# Substitutions in an antibody Fv against an Asticcacaulis TfoX domain protein

The target was a TfoX N-terminal domain-containing protein from Asticcacaulis.

Target sequence: MAYSDVTAMKVRDALGAVDISEKQMMGGLVFLINGNMTVSIKTLKTGVEQFMFRPGKDREDEALTIPGTRPMIHGGRRMTGFLFIDADDCDDVAFTQLLTMSRGFALLLPPK

Starting Fv, numbered sequentially along each chain: VH: EVQLVESGGGLIQPGGSLRLSCVVSGFTVSDYFLSWIRQAPGKGLEWVSVILLLNFTKYADSVKGRFTISRDSSQNTLYLQMNSLRAEDTAVYYCARLAYGRMAWGQGTLVTVSS VL: DIQMTQSPSPLSASVGDRVTITCQASQDINNRLNWYQQKPGKAPKLLIHDASSLAAGVPSRFSGSGSGTDFTFTISSLQPEDIATYYCQQTRSYSFTFGGGTKVEIK

Here is the predicted structure of the unmutated complex.
């Protein structure tokens, strides 16, 4: 299974907005606000459950102070505005922080 | 300009209580992660506590149950309430704004816990 | 808690020398390690976060590398203003443990 239904339900409940959509992408589930990626969930081949949050460039440097967060690196290059955290490292406090930042960022973007 | 200014340090007896203040300017105290870090005289740095968005908090094990971090947006001030003070709590206490590209520290306030 | 072992301490070097400080974590911390500079009587200053990312306004002679448990901080050419104590800090867990510090002196 590419993502946990329990974790997906947790994210749905926490987002709470009427303009949320979901897409299965890249082996996981992506949550979008007005068509803008906000958070995604994925179960890796190792069985490790992983979040990707989009706090955006302006808040990324604060979000990365949360333990267990990692910057998004692709091909040796930092992809700013995004970060990863494993579910085992993402307690309810970290989840609330990262989701609040990511929801706030998505709401600032124009609809797609 | 971002500034953090600590105050409220002083001499206190073991078992006593003290409240530290950190007045911030250049940003709103409720908008950022804020932390207390301490340094015993001649020693290294030790993290104490953090306050996060929506007033969520975390504490070092050495102070948990004795110290309380809080903030008051109307005064743009971060607090550290320290109860049941011990000699090992003697340190310079710094407040800091946690953002790697925009990290900022105060200059510290000395707390001395001694008979 | 994650223990951080920092070496050497202290360190003496000449202006222009390459200075290397190491930090070892008691368990895997990925790249979640910061380096701070603290001058006497001053608050610490963040130089490097996440093992190798240089903080804004920090001179390029400062660098960091490593992942897992072994990390290195380097000053490529020591300057007189670099006299300070340097600390590593793990940010992988909520203990946020600092290393014991390395006092760098000009000989």
């Amino acid at each position: 299974m590419a993502y946990s239904d329990v974790t997906a339900m947790k994210v749905r409940d926490a987002l709470g907005a009427v303009d949320i959509s979901e897409k299965q992408m890249m082996g996981g589930l992506v949550f979008l606000i007005n068509g803008n990626m906000t958070v995604s969930i994925k179960t890796l081949k190792t069985g490790v459950e992983q979040f990707m949050f989009r706090p955006g460039k302006d808040r990324e440097d604060e979000a990365l102070t949360i333990p267990g967060t990692r910057p998004m690196i692709h091909g040796g290059r930092r992809m700013t505005g995004f970060l990863f955290i494993d579910a085992d490292d993402c307690d309810d406090v970290a989840f609330t922080q990262l989701l609040t930042m990511s929801r706030g960022f998505a709401l600032l973007l124009p609809p797609k | 300009e971002v500034q953090l200014v600590e105050s409220g340090g002083g001499l206190i007896q073991p078992g006593g209580s003290l409240r530290l203040s950190c007045v911030v300017s250049g940003f709103t105290v409720s908008d950022y992660f804020l932390s207390w870090i301490r340094q015993a005289p001649g020693k290294g740095l030790e993290w104490v506590s953090v306050i996060l968005l929506l007033n969520f908090t975390k504490y070092a094990d050495s102070v948990k149950g004795r110290f309380t971090i809080s903030r008051d947006s109307s005064q743009n001030t971060l607090y550290l309430q320290m109860n049941s003070l011990r000699a090992e709590d003697t340190a310079v206490y710094y407040c800091a704004r946690l953002a790697y590209g925009r990290m900022a520290w105060g200059q510290g306030t000395l707390v001395t816990v001694s008979s | 808690d994650i223990q951080m072992t920092q070496s050497p301490s202290p360190l003496s070097a000449s202006v222009g020398d390459r200075v290397t400080i190491t930090c070892q974590a008691s368990q895997d911390i990925n790249n979640r390690l910061n380096w701070y500079q603290q001058k006497p009587g001053k608050a610490p200053k963040l130089l490097i976060h996440d093992a190798s990312s240089l903080a804004a306004g920090v001179p390029s002679r400062f660098s960091g590398s490593g992942s897992g448990t072994d990390f290195t901080f380097t000053i490529s050419s020591l300057q007189p203003e670099d006299i300070a104590t340097y600390y590593c800090q793990q940010t992988r867990s909520y203990s946020f443990t600092f290393g014991g510090g390395t006092k760098v002196e000009i000989k």

All structures and effects described here are unverified computational predictions, not measurements.

## Mutant 1: VH F56->L + VL S93->E + VL Y94->N + VL F96->L

VH F56, in CDR-H2, lay against target V93 and T96. In CDR-L3, VL Y94 and F96 rested on target P67, which VL S93 only grazed. With these four substitutions, predicted binding appeared greatly diminished, and no reliable binding mode emerged. Removing three aromatic rings may have stripped too much nonpolar surface, but no single substitution could be blamed.

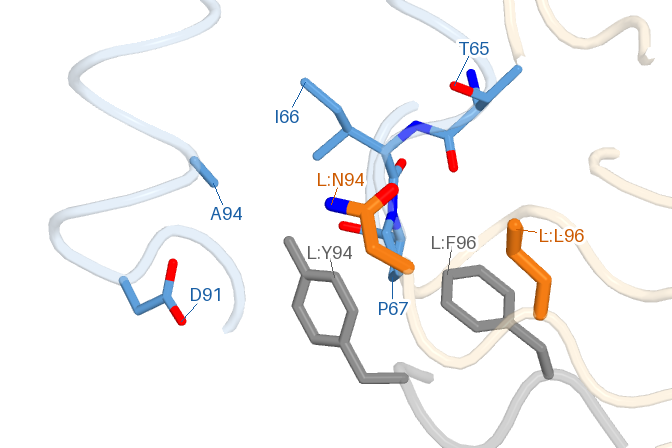
VL Y94->N + VL F96->L overlaid on the baseline pose near target I66, P67 and D91, with old side chains gray, new ones orange and target residues blue. Each close-up shows one of several predicted models, with close polar atoms joined by dashes; the text goes by what most predictions agree on, which may be fewer bonds.

## Mutant 2: VH F33->I

VH F33, in CDR-H1, packed against target E62, I66, Q97 and M101 and shared a backbone hydrogen bond with E62. After this substitution, the binder showed a large loss in predicted affinity relative to the baseline. The complex could not be modelled with confidence. Isoleucine is also hydrophobic, so the site probably required the reach and flat face of the ring.

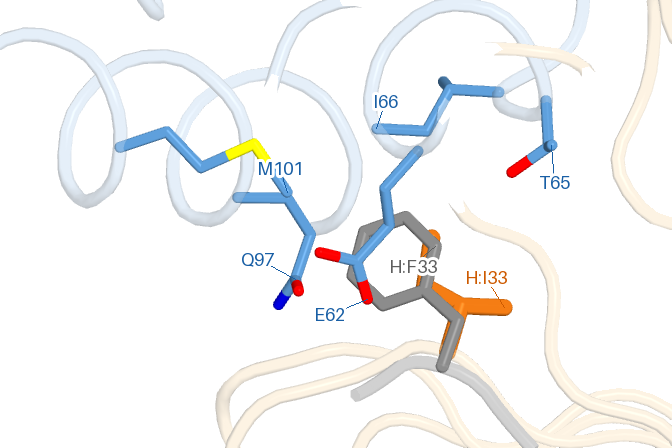
VH F33->I overlaid on the baseline pose, with target E62, I66, Q97 and M101.

## Mutant 3: VH F33->A + VH L53->R + VH Y100->W + VL Y94->K

VH F33 and VL Y94 made the contacts already described. VH L53 touched target R59 and M101, with a backbone hydrogen bond to Q97. VH Y100, in CDR-H3, bonded backbone to backbone with target D61 and covered L64 and T65. The combination was computed to be strongly unfavorable and gave no dependable pose. Given mutant 2, losing the VH F33 ring may have been sufficient.

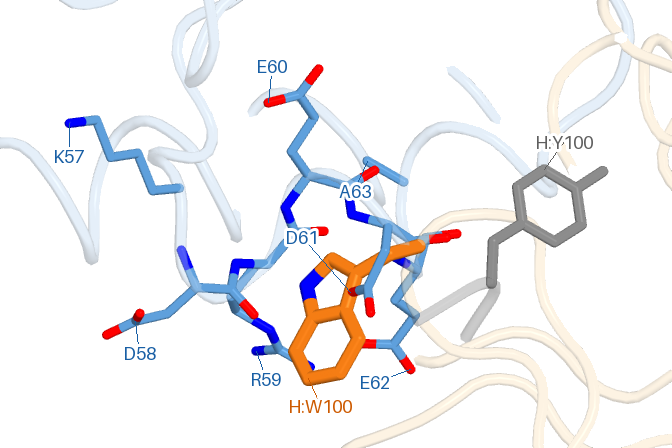
VH Y100->W overlaid on the baseline pose, beside target residues K57 to A63.

## Mutant 4: VL Y94->K

VL Y94 leaned on the ring of target P67. For the binder carrying lysine here, predicted association was strongly disfavored relative to the baseline. The lysine merely brushed target T65, I66 and P67, and the binder shifted. Although some contacts formed elsewhere, VH F33 lost target I66 and Q97. Aromatic rings pack well against proline, and a flexible, charged chain was probably a poor replacement.

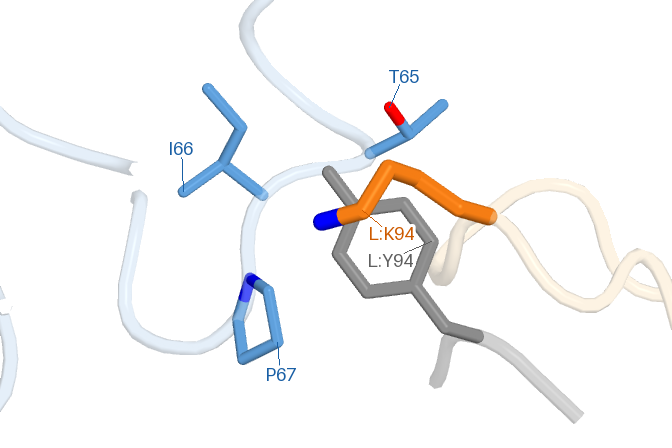
VL Y94->K near target T65, I66 and P67, with the earlier binder overlaid on the new pose.

## Mutant 5: VH K58->F

VH K58, in CDR-H2, formed a salt bridge with target D91 and touched V93. Applied to the baseline, phenylalanine was neutral for predicted binding. It kept the V93 contact, and VL Y94 now reached that residue too. The salt bridge disappeared, as did the contacts of VH G101 with target D61 and VL F96 with target P67. The charge pair therefore seemed dispensable, or was offset by packing.

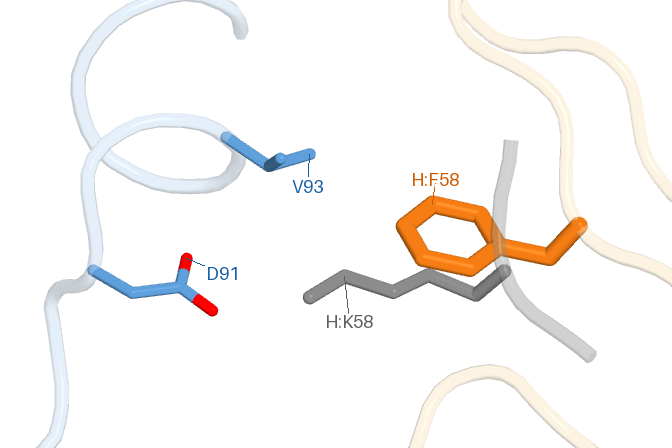
VH K58->F beside target D91 and V93.

## Mutant 6: VL Y94->W

The baseline tyrosine packed only against target P67. The tryptophan mutant was predicted to bind more tightly and became the new baseline. Its indole spanned target I66, P67, V93 and A94 and hydrogen-bonded to D91, while CDR-H3 exchanged some contacts. The larger ring probably helped by bridging the target's loop and neighboring helix while offering an NH donor to the nearby acid.

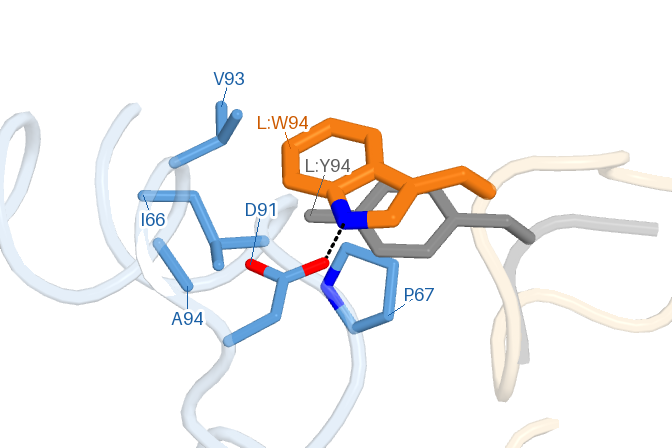
VL Y94->W among target I66, P67, D91, V93 and A94.

## Mutant 7: VH F56->K + VH L98->I + VL W94->Y

VH F56 covered target V93 and T96, VH L98 touched target T65, and VL W94 bridged loop and helix. In the presence of these substitutions, predicted binding appeared diminished. VH K56 scarcely reached the target, while VH I98 touched target E62 and T65. VL Y94 engaged target T65 to P67 but not the helix, and salt bridges to target D61 and D89 were lost. Giving up the indole plausibly contributed, although it was not isolated here.

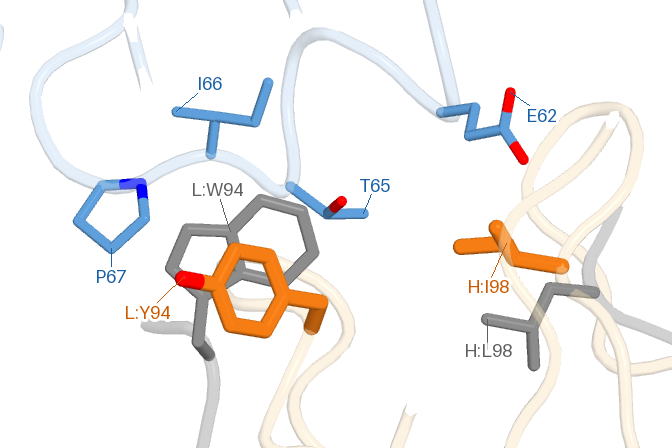
VL W94->Y + VH L98->I near target E62, T65, I66 and P67, with the earlier binder overlaid on the new pose.

## Mutant 8: VH D31->Y + VH L53->V + VH F56->L + VL T91->P

VH D31 shared a backbone hydrogen bond with target R59, and VL T91 grazed target P67. VH L53 and F56 lined the target helix from V93 to M101. After these substitutions, predicted affinity fell far below the baseline, with no trustworthy pose. Smaller side chains along the helix or a proline distorting CDR-L3 could have been responsible, but the causes were inseparable.

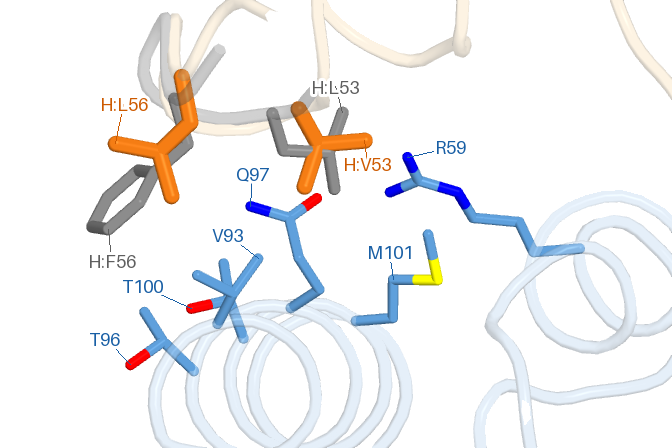
VH L53->V + VH F56->L near target V93, T96, Q97 and M101.

## Mutant 9: VH K58->H + VH R102->K + VL N30->R + VL F96->Q

VH K58 touched target V93, VH R102 formed a salt bridge with target D61, and VL F96 rested on target P67. VL N30 had no stable partner. The set had essentially no effect on predicted binding. VH H58 and VL Q96 made only glancing contact and VH K102 none that persisted, while VL R30 paired with target D89. Either that new bridge compensated, or the lost contacts had mattered little.

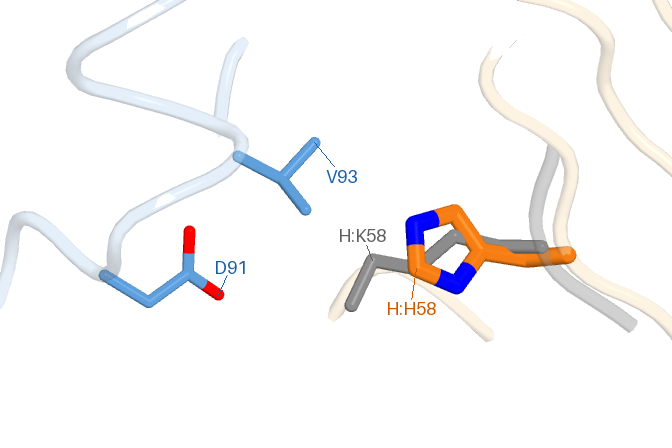
VH K58->H beside target D91 and V93.

## Mutant 10: VH F56->I + VH R102->K + VL F96->G

VH F56 lay on target V93 and T96, VH R102 paired with target D61, and VL F96 touched target P67. For this mutant, predicted association was on par with the baseline. VH I56 retained V93, whereas VH K102 and VL G96 made no lasting contact. With no replacement bridge this time, VH R102 and VL F96 both appeared expendable, and VH position 56 did not seem to need a ring.

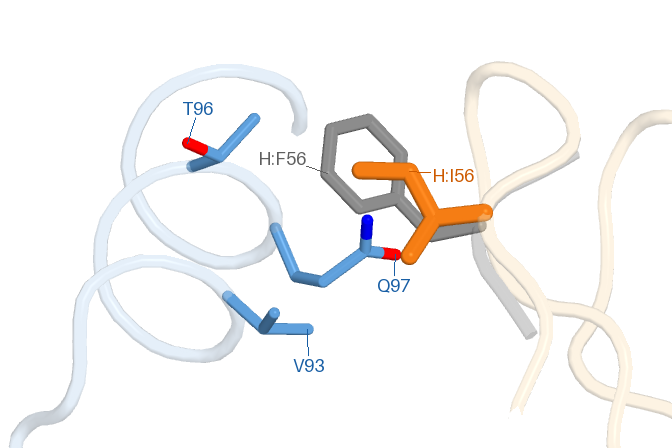
VH F56->I near target V93, T96 and Q97.

## Mutant 11: VH Y32->W + VH L98->V + VL S93->T

VH Y32 packed against target E62 and VH L98 against target T65, while VL S93 skimmed target P67. Applied together, the substitutions favored predicted binding and were carried forward. VH V98 kept T65, but VH W32 and VL T93 touched their partners only lightly. Nearby, VH A99 regained target D61 and E62, and VH Y100 traded packing on target D61 and R78 for T65. CDR-H3 may have settled better, though the direct contacts did not explain the gain.

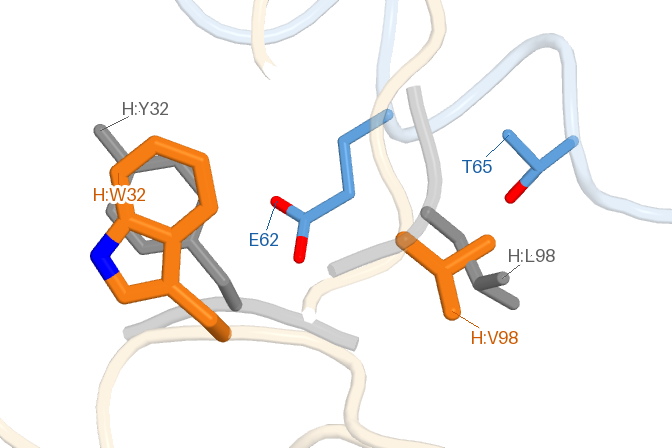
VH L98->V + VH Y32->W beside target E62 and T65.

## Mutant 12: VH F33->G + VH F56->W + VH K58->R + VH G101->R

VH F33 sat among target E62, I66, Q97 and M101. VH F56 and K58 flanked target V93, with the lysine also pairing with D91, and VH G101 shared a backbone hydrogen bond with target D61. This mutant was predicted to bind far less tightly than the baseline and found no credible pose. Removal of the VH F33 ring was again a likely cause, leaving the other substitutions unjudged.

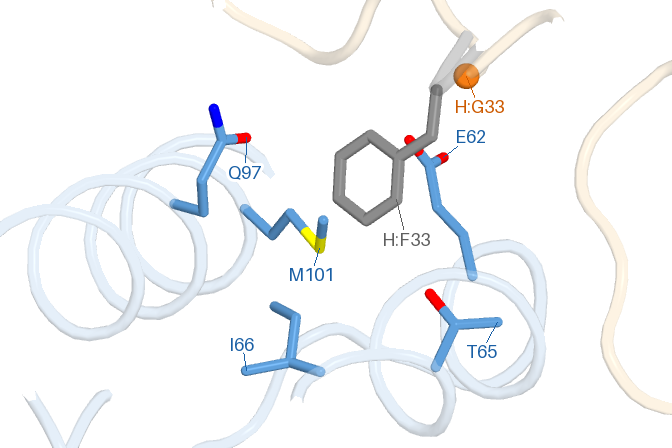
VH F33->G among target E62, I66, Q97 and M101.

## Mutant 13: VH Y100->K

VH Y100 covered target L64 and T65 and bonded to the backbone of D61. With lysine in its place, predicted binding appeared sharply diminished. The backbone bond survived and the lysine touched target D61 and L64, but its packing on T65 was gone. VH A99 also lost its packing, and VH K58 its salt bridge, despite some gains elsewhere. The ring probably supplied a broad surface that seated CDR-H3.

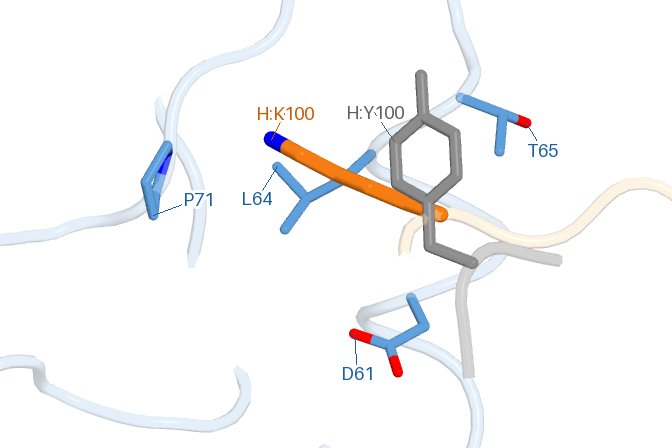
VH Y100->K near target D61, L64, T65 and P71.

## Mutant 14: VH W32->Y

VH W32 made only light contact with target E62. After reversion to tyrosine, predicted affinity matched the baseline, which kept its tryptophan. The tyrosine skimmed target R59 and E62. Either ring seemed acceptable, suggesting that the gain in mutant 11 came from VH L98->V, VL S93->T or both.

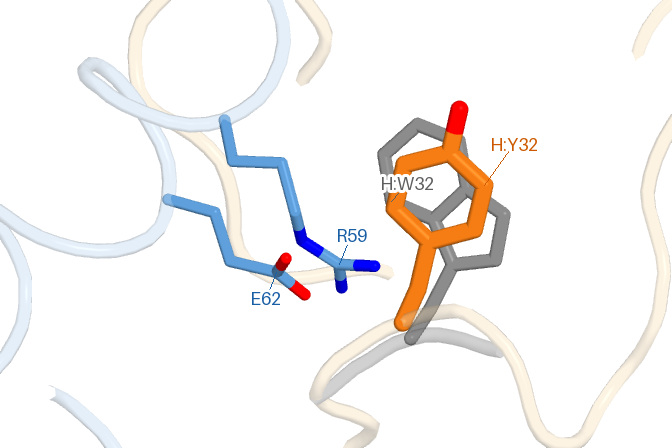
VH W32->Y beside target R59 and E62.

## Mutant 15: VH A99->G + VH G101->E + VH R102->K + VL F96->Q

VH A99 packed against target D61 and E62. VH G101 and R102 both hydrogen-bonded to D61, with the arginine adding a salt bridge there and a bond to the backbone of target D58. VL F96 touched target P67. The combination was computed to be favorable and was retained.

VH E101 formed a salt bridge with target R78, despite lying near the like charge of D61. VH Y100, E101 and K102 all made backbone hydrogen bonds with D61, while VH G99 barely reached the target and VL Q96 had no steady partner. The new charge pair and a reseated loop plausibly outweighed the lost contacts, but no substitution was tested alone.

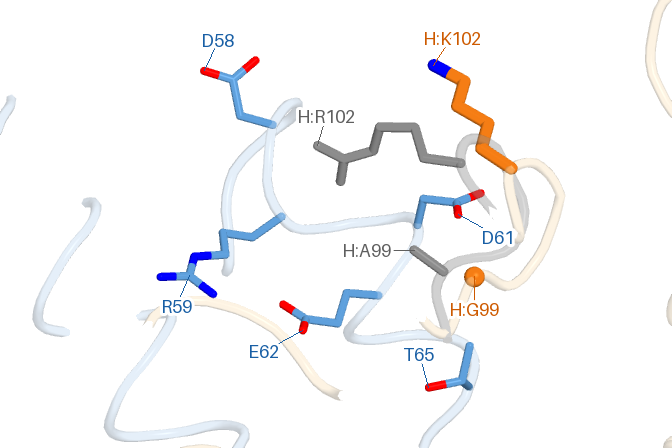
VH R102->K + VH A99->G near target D58, D61, E62 and T65.

## The final design

Mutant 15 was the best design overall, with a confidently modelled interface and predicted binding far better than at the start. It carried VH Y32->W + L98->V + A99->G + G101->E + R102->K and VL S93->T + Y94->W + F96->Q.

Final Fv: VH: EVQLVESGGGLIQPGGSLRLSCVVSGFTVSDWFLSWIRQAPGKGLEWVSVILLLNFTKYADSVKGRFTISRDSSQNTLYLQMNSLRAEDTAVYYCARVGYEKMAWGQGTLVTVSS VL: DIQMTQSPSPLSASVGDRVTITCQASQDINNRLNWYQQKPGKAPKLLIHDASSLAAGVPSRFSGSGSGTDFTFTISSLQPEDIATYYCQQTRTWSQTFGGGTKVEIK

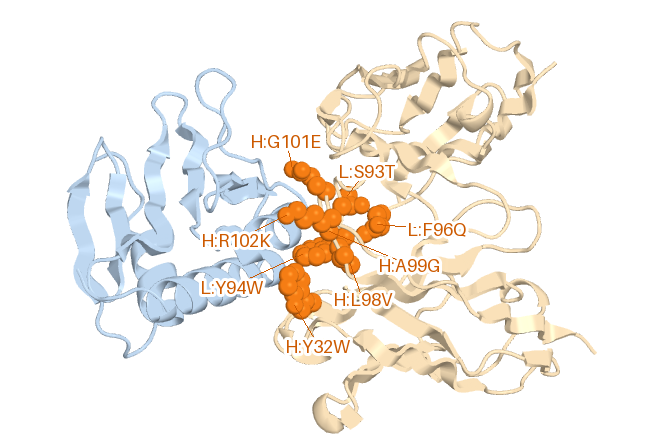
The whole final complex, with the target pale blue, the binder pale orange and side chains that differ from the start as orange spheres.

## What the target wants from a binder

The predictions favored three aromatic anchors: VH F33 among target E62, I66, Q97 and M101, VH Y100 against target D61 and L64, and VL W94 across target I66, P67, V93 and A94. They disfavored isoleucine at the first and lysine at the other two, and every mutant lacking VH F33 fared badly.

Around these anchors, the favored designs kept nonpolar side chains at VH 52, 53 and 56 along the target's helix, and backbone hydrogen bonds between CDR-H3 and target D61. Valine at VH 98 and a glutamate at VH 101 facing target R78 appeared only within improving combinations. VL R32, bonded to target L64 and T69, and VL R92, paired with target D89, were never varied. VH 32, 58 and 102 and VL 96 tolerated change, so the predictions favored exploring there while leaving the three anchoring rings intact.